# Nanobody swaps against a Staphylococcaceae phage protein

The target is a phage protein from Staphylococcaceae.

Target sequence: MNYFLAIFKGKETDIKIITETKVIDEKSVSVPSHNYVKSLAEEIIELSHQNNLFHNDIKGIGLNIDDPEHIGYNSVESLKNDMTSTFGFEAIIDNDYEDLLVQLMK

Starting nanobody, numbered sequentially along the chain: EVQLVESGGGLVQPGGSLTLSCAASGSVSSIVSMAWYRQAPGKKRELVAGIMRLDITGYMDSVKGRFTISRDNAKNSVYLQMNSLRAEDTAVYYCAALSSLRDREEYWGQGTLVTVSS

In silico complex, binder last:
Amino acid sequence: MNYFLAIFKGKETDIKIITETKVIDEKSVSVPSHNYVKSLAEEIIELSHQNNLFHNDIKGIGLNIDDPEHIGYNSVESLKNDMTSTFGFEAIIDNDYEDLLVQLMK
Amino acid sequence: EVQLVESGGGLVQPGGSLTLSCAASGSVSSIVSMAWYRQAPGKKRELVAGIMRLDITGYMDSVKGRFTISRDNAKNSVYLQMNSLRAEDTAVYYCAALSSLRDREEYWGQGTLVTVSS
């Protein structure tokens, strides 16, 4: 199973394409806070296409972020809803990286 | 069910242009994304370009700046504008769609041949 993973670091976000056992590819990208979810989708879809992976190859996306207000969301639930709508598959959001991975992969 | 029909393939000279079309019919409201793939003889199929809702697009590196994917929701169609064509773009081009986010059903067209030759 392939997954998208994003780690919010402020001015940059680390984006990764992962499986249960390895990282297929990754990079750090500048993602504007104002239009974060769409800009994130543009960057991570680009990374997936460079690896010959598209929508049907991806089971879900995880976002590791401490506080959704950093990217203009009032709640985790509103951010989750916007991410799920944008990507078209399940979005998991958690400030604990290990809990994020457990939820994303199950 | 979704049916996909590609058209627009043909013979074109290097440096020329061609527009591929993919018309979707059936349960089209459930389509969340569409893509163009290509396969040249003796090579693995490769993802050329894809388009998601909100017109989020992606391209393989060798076609960036030359190919453009677009969508006409009124016609349930996706297009691939191919400019500055090269011999290495010669392939059968396939349209694919992902339908229903929950079921992840995948549909494919039969392909359309693009030949770039003098």

All structures and binding outcomes here are computer predictions, not measurements.

## S33→A/L98→V

Problem: Binder S33 rests against target F54 and H55 and hydrogen-bonds to H55, while binder L98 touches target H55 and N56. What does trimming both side chains do?

Solution: Computed binding goes up sharply, and this variant becomes the working design, the base for further swaps until another outranks it. A33 keeps the packing without the hydrogen bond, and V98 adds contact with target F54. Valine may fit this patch better, though the swaps are not separated here.

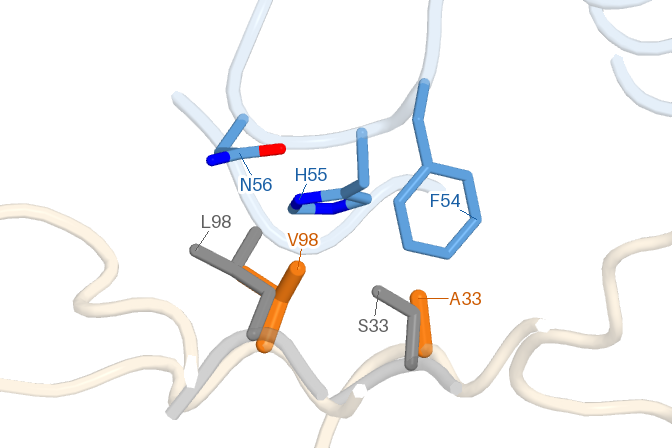
S33→A/L98→V beside target F54, H55 and N56, with old side chains gray, new ones orange and target residues blue. These views use one predicted model apiece and draw its polar contacts as dashes; some don't hold up in repeat predictions, and the text doesn't count them.

## M52→V/L54→F/R104→E

Problem: Binder M52 touches target I45 and F87, and binder L54 touches target K38. Binder R104 hydrogen-bonds to target H55 and I58 and lies against N56 and F89. How does this combination fare?

Solution: It ranks far lower and is dropped. V52 keeps only target I45, the new phenylalanine finds no stable contact, and E104 merely grazes target N56. Glutamate cannot donate arginine's hydrogen bonds to the target backbone, which probably contributes.

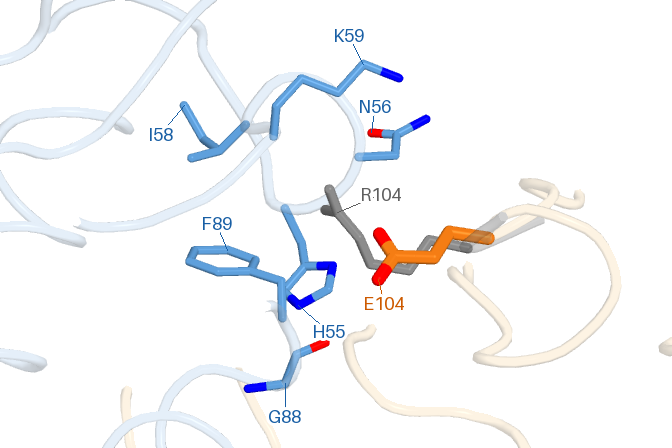
R104→E near target H55, N56, I58 and F89.

## L54→A

Problem: Binder L54 leans on target K38. Does cutting it back to alanine matter?

Solution: Computed binding is about the same, and the working design stands. A54 hardly reaches target K38, so that contact seems to contribute little.

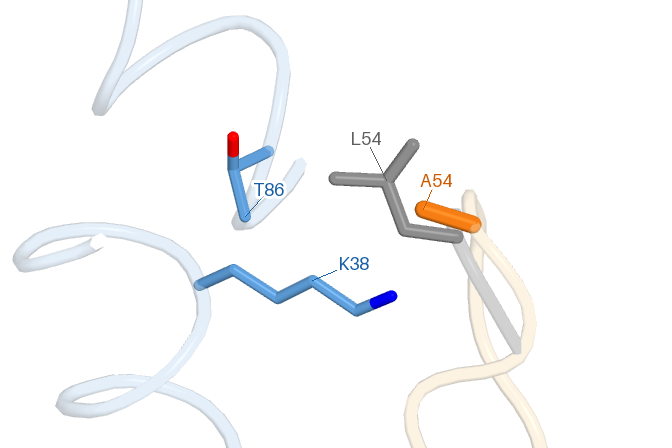
L54→A with target K38 and T86.

## R53→K/R102→G

Problem: Binder R53 hydrogen-bonds to the backbone of target S85, while binder R102 has no lasting partner. What follows from replacing both arginines?

Solution: The ranking holds level, and neither swap is kept. K53 only brushes target S85, and G102 makes no stable contact. The bond to S85 appears dispensable here.

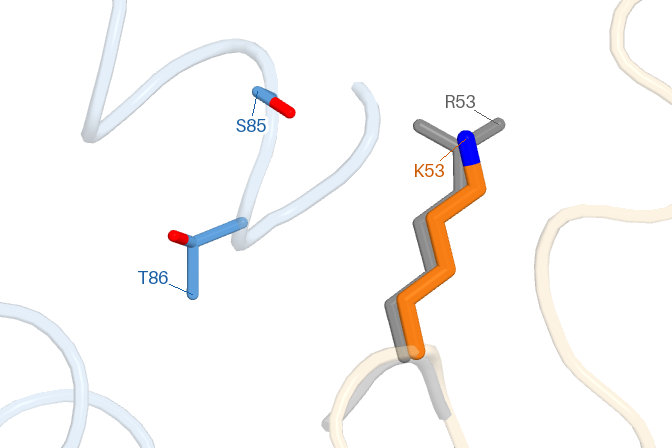
R53→K with target S85 and T86.

## M52→Y/L54→A/E106→D

Problem: Binder M52 touches target I45 and F87, binder L54 touches target K38, and binder E106 hydrogen-bonds to target N56. What comes of a ring at 52 and shorter side chains at the others?

Solution: The variant ranks higher and becomes the working design. Y52 lies against target I45, H49 and F54 and hydrogen-bonds to H49. D106 keeps the bond to target N56, and A54 grazes target K38. Since L54→A alone is neutral, tyrosine's new contacts are the likeliest cause, though D106 may share the credit.

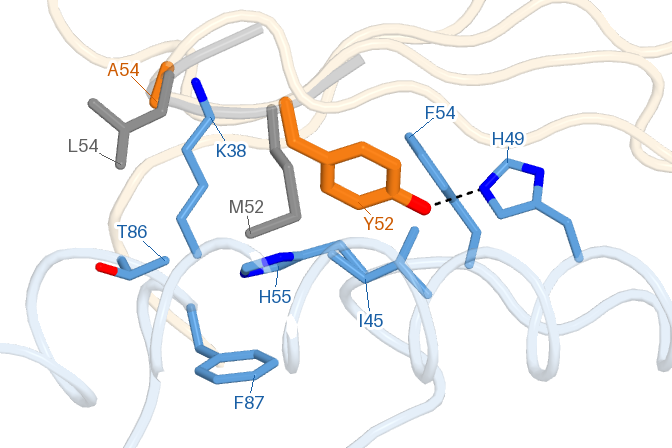
M52→Y/L54→A among target K38, I45, H49 and F54.

## V32→A/G50→L/A54→Y

Problem: Binder V32 touches target H55. Binder G50 lightly meets target H49 and F54, as binder A54 does target K38. What if 32 shrinks while 50 and 54 grow?

Solution: Computed binding goes down steeply. The variant has no reliable modelled placement, so contacts cannot explain the loss. Leucine may crowd the space that glycine leaves open.

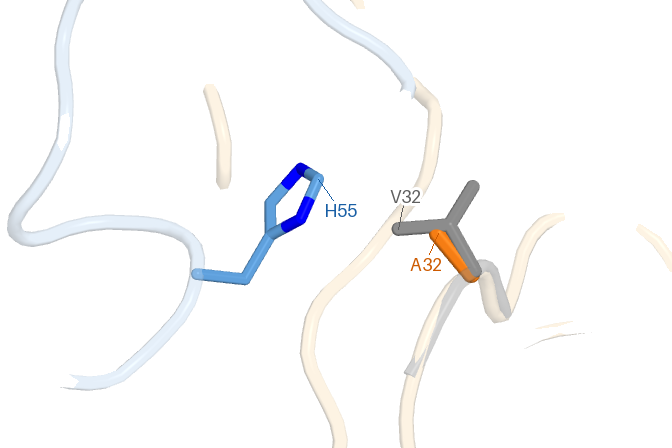
V32→A beside target H55, with the variant laid onto the working design's pose.

## I56→H

Problem: Binder I56 sits against K38, A41 and E42 on a target helix. How does histidine compare?

Solution: It ranks far lower. H56 retains only target K38, and the binder also loses V32's contact with target H55 and R53's bond to target S85. A flat, polar ring seems a poor substitute for a branched hydrocarbon against alanine and the carbon stems of its charged neighbours.

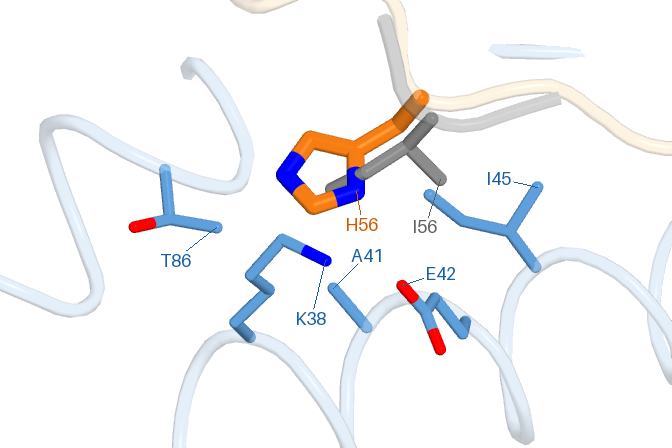
I56→H facing target K38, A41 and E42.

## I56→M/Y59→N

Problem: Binder I56 covers target K38, A41 and E42, while binder Y59 skims target H49 and Q50. What do a flexible hydrophobic chain and a small amide do here?

Solution: Computed binding goes down by a wide margin. M56 trades target K38 for I45, and N59 only skims target H49. Shape may matter at 56 as well as hydrophobicity, but losing the tyrosine could also be responsible.

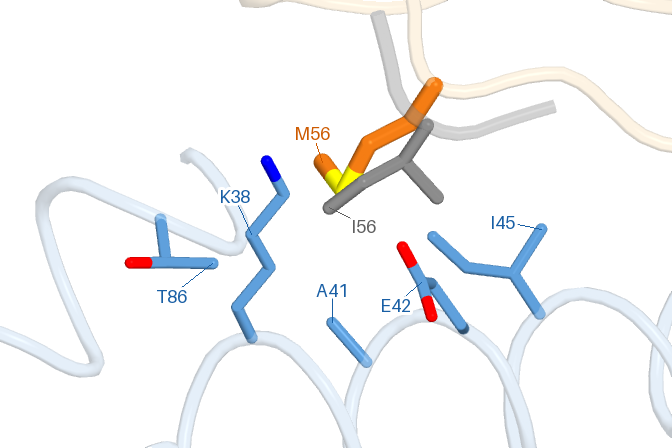
I56→M near target K38, A41, E42 and I45.

## Y52→L/R102→Y

Problem: Binder Y52 contacts target I45, H49 and F54 and hydrogen-bonds to H49, while binder R102 has no stable contact. Where does this pair of swaps rank?

Solution: It ranks far below the working design. L52 touches target I45 and H55 but gives up H49 and F54, and Y102 finds no partner. Losing the ring and hydroxyl at 52 is the more plausible cause.

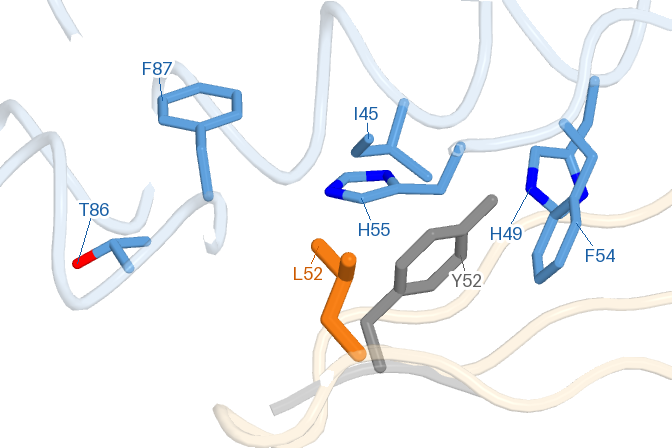
Y52→L among target I45, H49, F54 and H55.

## T57→V

Problem: Binder T57 just reaches target I45. What happens when a methyl replaces its hydroxyl?

Solution: Computed binding stays essentially unchanged, and T57 remains. V57 only grazes target I45 and E46, probably too lightly for the difference to matter.

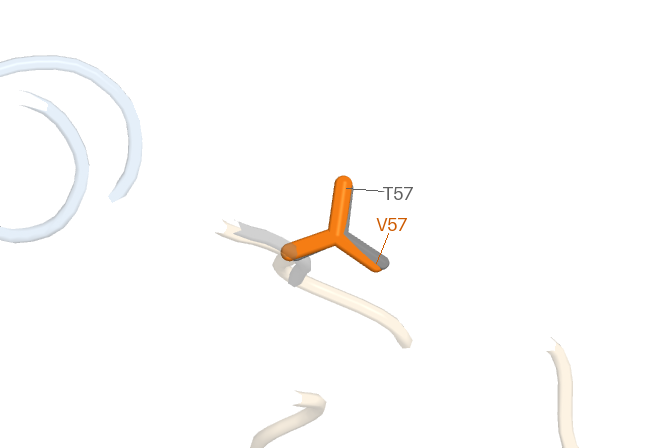
T57→V, with no target residue close enough to be drawn.

## A33→S

Problem: Binder A33 rests against target F54 and H55. What does returning to the starting serine do?

Solution: Computed binding goes up, and S33 joins the working design. It keeps the packing and regains the hydrogen bond to target H55, the likely source of the gain. This suggests that L98→V drove the improvement in S33→A/L98→V, although other residues have changed since.

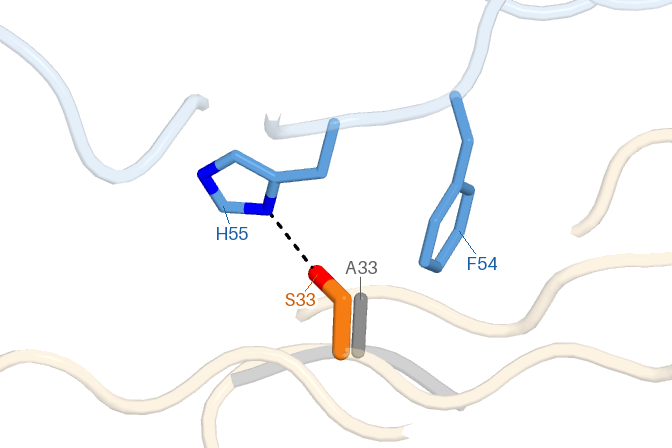
A33→S beside target F54 and H55.

## V98→H

Problem: Binder V98 nestles against target F54, H55 and N56. How does histidine fare there?

Solution: The variant ranks far lower. H98 touches the same residues, but binder R45, L47 and Y52 lose interactions with target N52, L53 and H49, respectively. The larger ring may nudge the rest of the interface out of place.

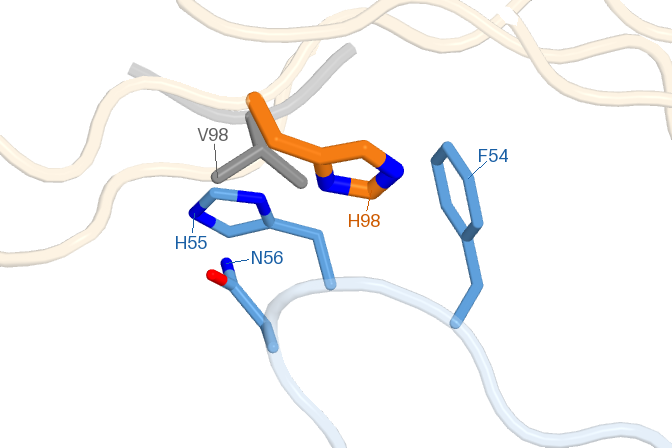
V98→H against target F54, H55 and N56.

## A35→R/I56→V/R104→S

Problem: Binder A35 touches target F54, and binder I56 covers target K38, A41 and E42. Binder R104 hydrogen-bonds to target H55, N56 and I58 and leans on F89. What does lengthening 35 while shortening the others do?

Solution: Computed binding goes down heavily, and no dependable pose emerges. A long, charged side chain beside target F54 and the loss of arginine's reach at 104 are both plausible causes, but no swap can be singled out.

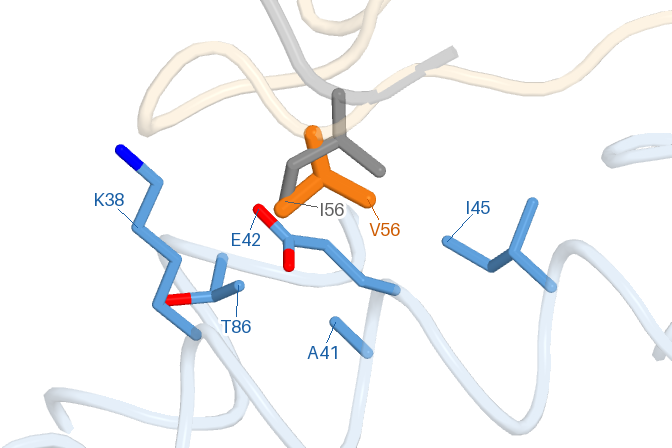
I56→V with target K38, A41 and E42.

## Y52→M/V98→I/D106→E

Problem: Binder Y52 now contacts target I45, H49, F54 and H55. Binder V98 touches target F54, H55 and N56, and binder D106 bonds to N56. What if 52 and 106 revert while 98 gains a carbon?

Solution: This combination ranks far lower, with a placement too uncertain to read. The reversions probably undo an earlier gain, and isoleucine may be too large at 98.

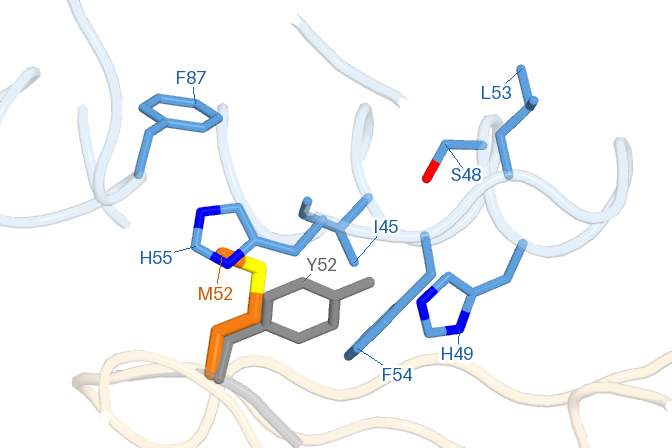
Y52→M near target I45, H49, F54 and H55.

## G50→L/G58→S

Problem: Binder G50 grazes target H49 and F54, and the backbone of binder G58 hydrogen-bonds to H49. What happens when both glycines gain side chains?

Solution: Computed binding goes down sharply. L50 does meet target I45, H49 and F54, and S58 hydrogen-bonds to target E46 and H49. However, binder R45 loses its bond to target N52, and binder L47 its packing against target N52 and L53. The added bulk may lever the framework away from that loop.

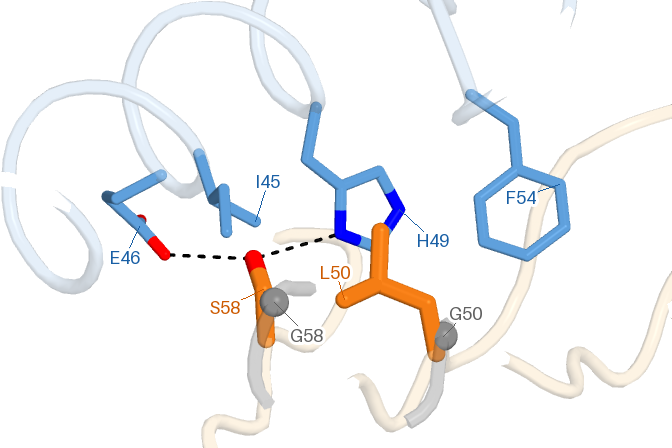
G50→L/G58→S beside target I45, E46, H49 and F54.

## S33→T/Y52→V/Y59→F

Problem: Binder S33 and Y52 both touch target F54 and hydrogen-bond to target H55 and H49, respectively. Binder Y59 skims target E46 and H49. How do these replacements compare?

Solution: They rank far lower together, and there is no trustworthy pose to inspect. Valine lacks tyrosine's reach and hydroxyl, a likely factor, though the other swaps may contribute.

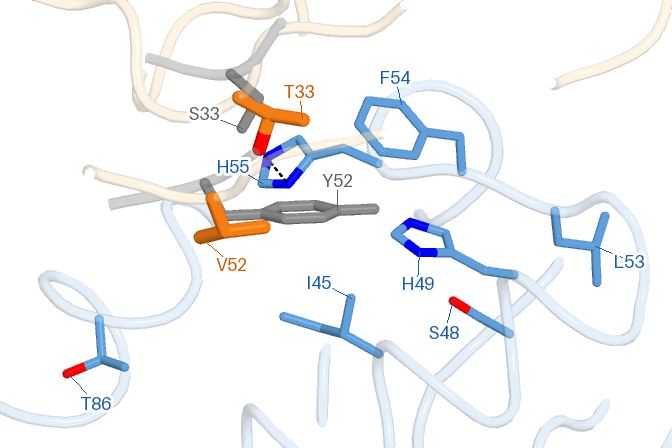
S33→T/Y52→V among target I45, H49, F54 and H55.

## G58→E/Y59→E

Problem: Binder G58 bonds through its backbone to target H49, and binder Y59 lightly touches target E46 and H49. What do adjacent glutamates do?

Solution: Computed binding goes down a long way, and the binder's position becomes uncertain. Repulsion from target E46 and crowding at 58 are reasonable guesses, without contacts to confirm either.

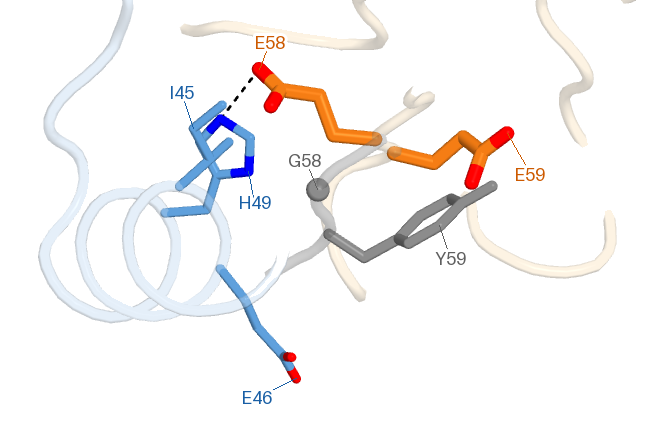
G58→E/Y59→E near target I45, E46 and H49.

## A35→Y/Y52→E/G58→I

Problem: Binder A35 and Y52 both touch target F54, while Y52 and binder G58 bond to target H49. What results from bulk at 35 and 58 with a charge at 52?

Solution: The variant ranks far lower and cannot be placed with confidence. Larger residues may not fit at 35 and 58, and glutamate probably suits the hydrophobic surface of target I45 and F54 poorly.

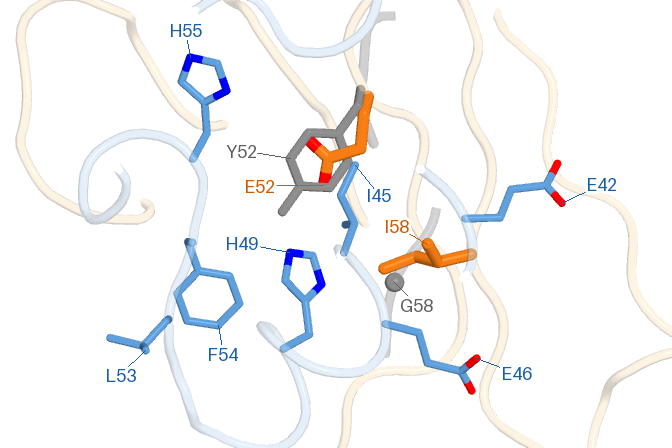
Y52→E/G58→I with target I45, E46, H49 and F54.

## Y52→F/R53→G/G58→T

Problem: Binder Y52 and G58 hydrogen-bond to target H49, and binder R53 to the backbone of target S85. What if 52 keeps just its ring, 53 loses its side chain and 58 gains one?

Solution: Computed binding goes down greatly. F52 loses target H49 and H55 and picks up T86 and F87, while G53 has no stable contact. T58 bonds to target E46 and H49, yet binder L47 loses its packing against target N52 and L53. This echoes G50→L/G58→S and hints that a side chain at 58 shifts the binder, although the missing hydroxyl at 52 may matter too.

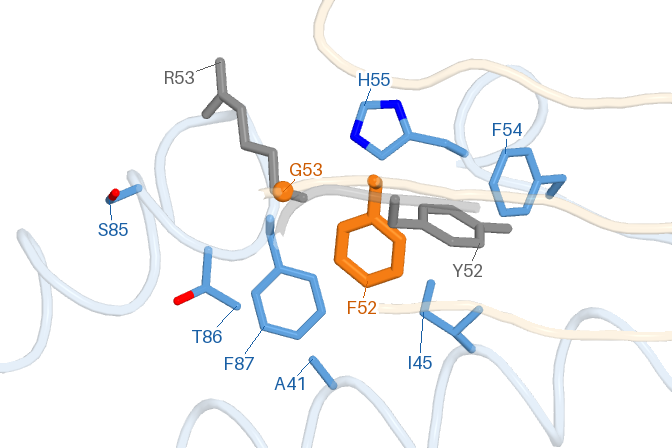
Y52→F/R53→G near target I45, F54, S85, T86 and F87.

## The resulting design

The best design overall is the one reached with A33→S. It differs from the start by M52→Y/L54→A/L98→V/E106→D, ranks far higher, and has a confidently predicted interface.

Final sequence: EVQLVESGGGLVQPGGSLTLSCAASGSVSSIVSMAWYRQAPGKKRELVAGIYRADITGYMDSVKGRFTISRDNAKNSVYLQMNSLRAEDTAVYYCAAVSSLRDREDYWGQGTLVTVSS

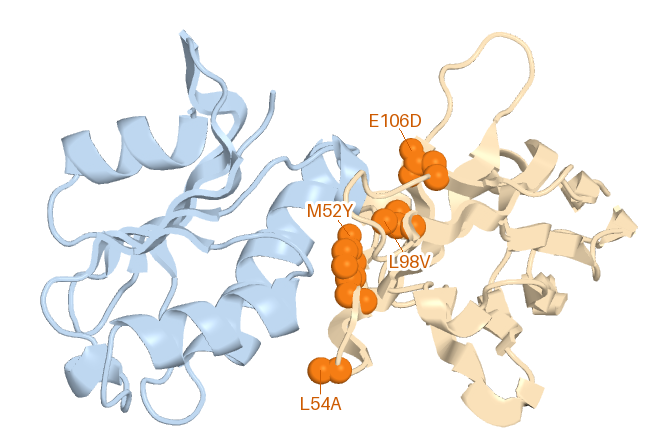
The whole final complex, with the target pale blue, the binder pale orange and side chains that differ from the start as orange spheres.

## What this target wants from a binder

The predictions favor a close fit around target H49, F54, H55 and N56. At binder position 52 they favor tyrosine, whose ring covers target I45 and F54 while it hydrogen-bonds to H49, although this position is never varied alone. Serine outranks alanine at 33, where it can bond to target H55, and compact, hydrophobic valine suits 98.

Around that center, the favored binder keeps branched I56 against target K38, A41 and E42, long R104 donating hydrogen bonds to the target backbone, and D106 bonding to target N56. Framework residues R45 and L47 hold the target loop around N52. Binder positions 53, 54, 57 and 102 tolerate at least some swaps.

The predictions argue against histidine at 56 or 98. From combined swaps, they also suggest keeping binder A35, G50 and G58 small and avoiding added negative charge near target E46. Extra contacts on the target helix appear to be a poor trade when they loosen the modelled hold on the neighbouring loop.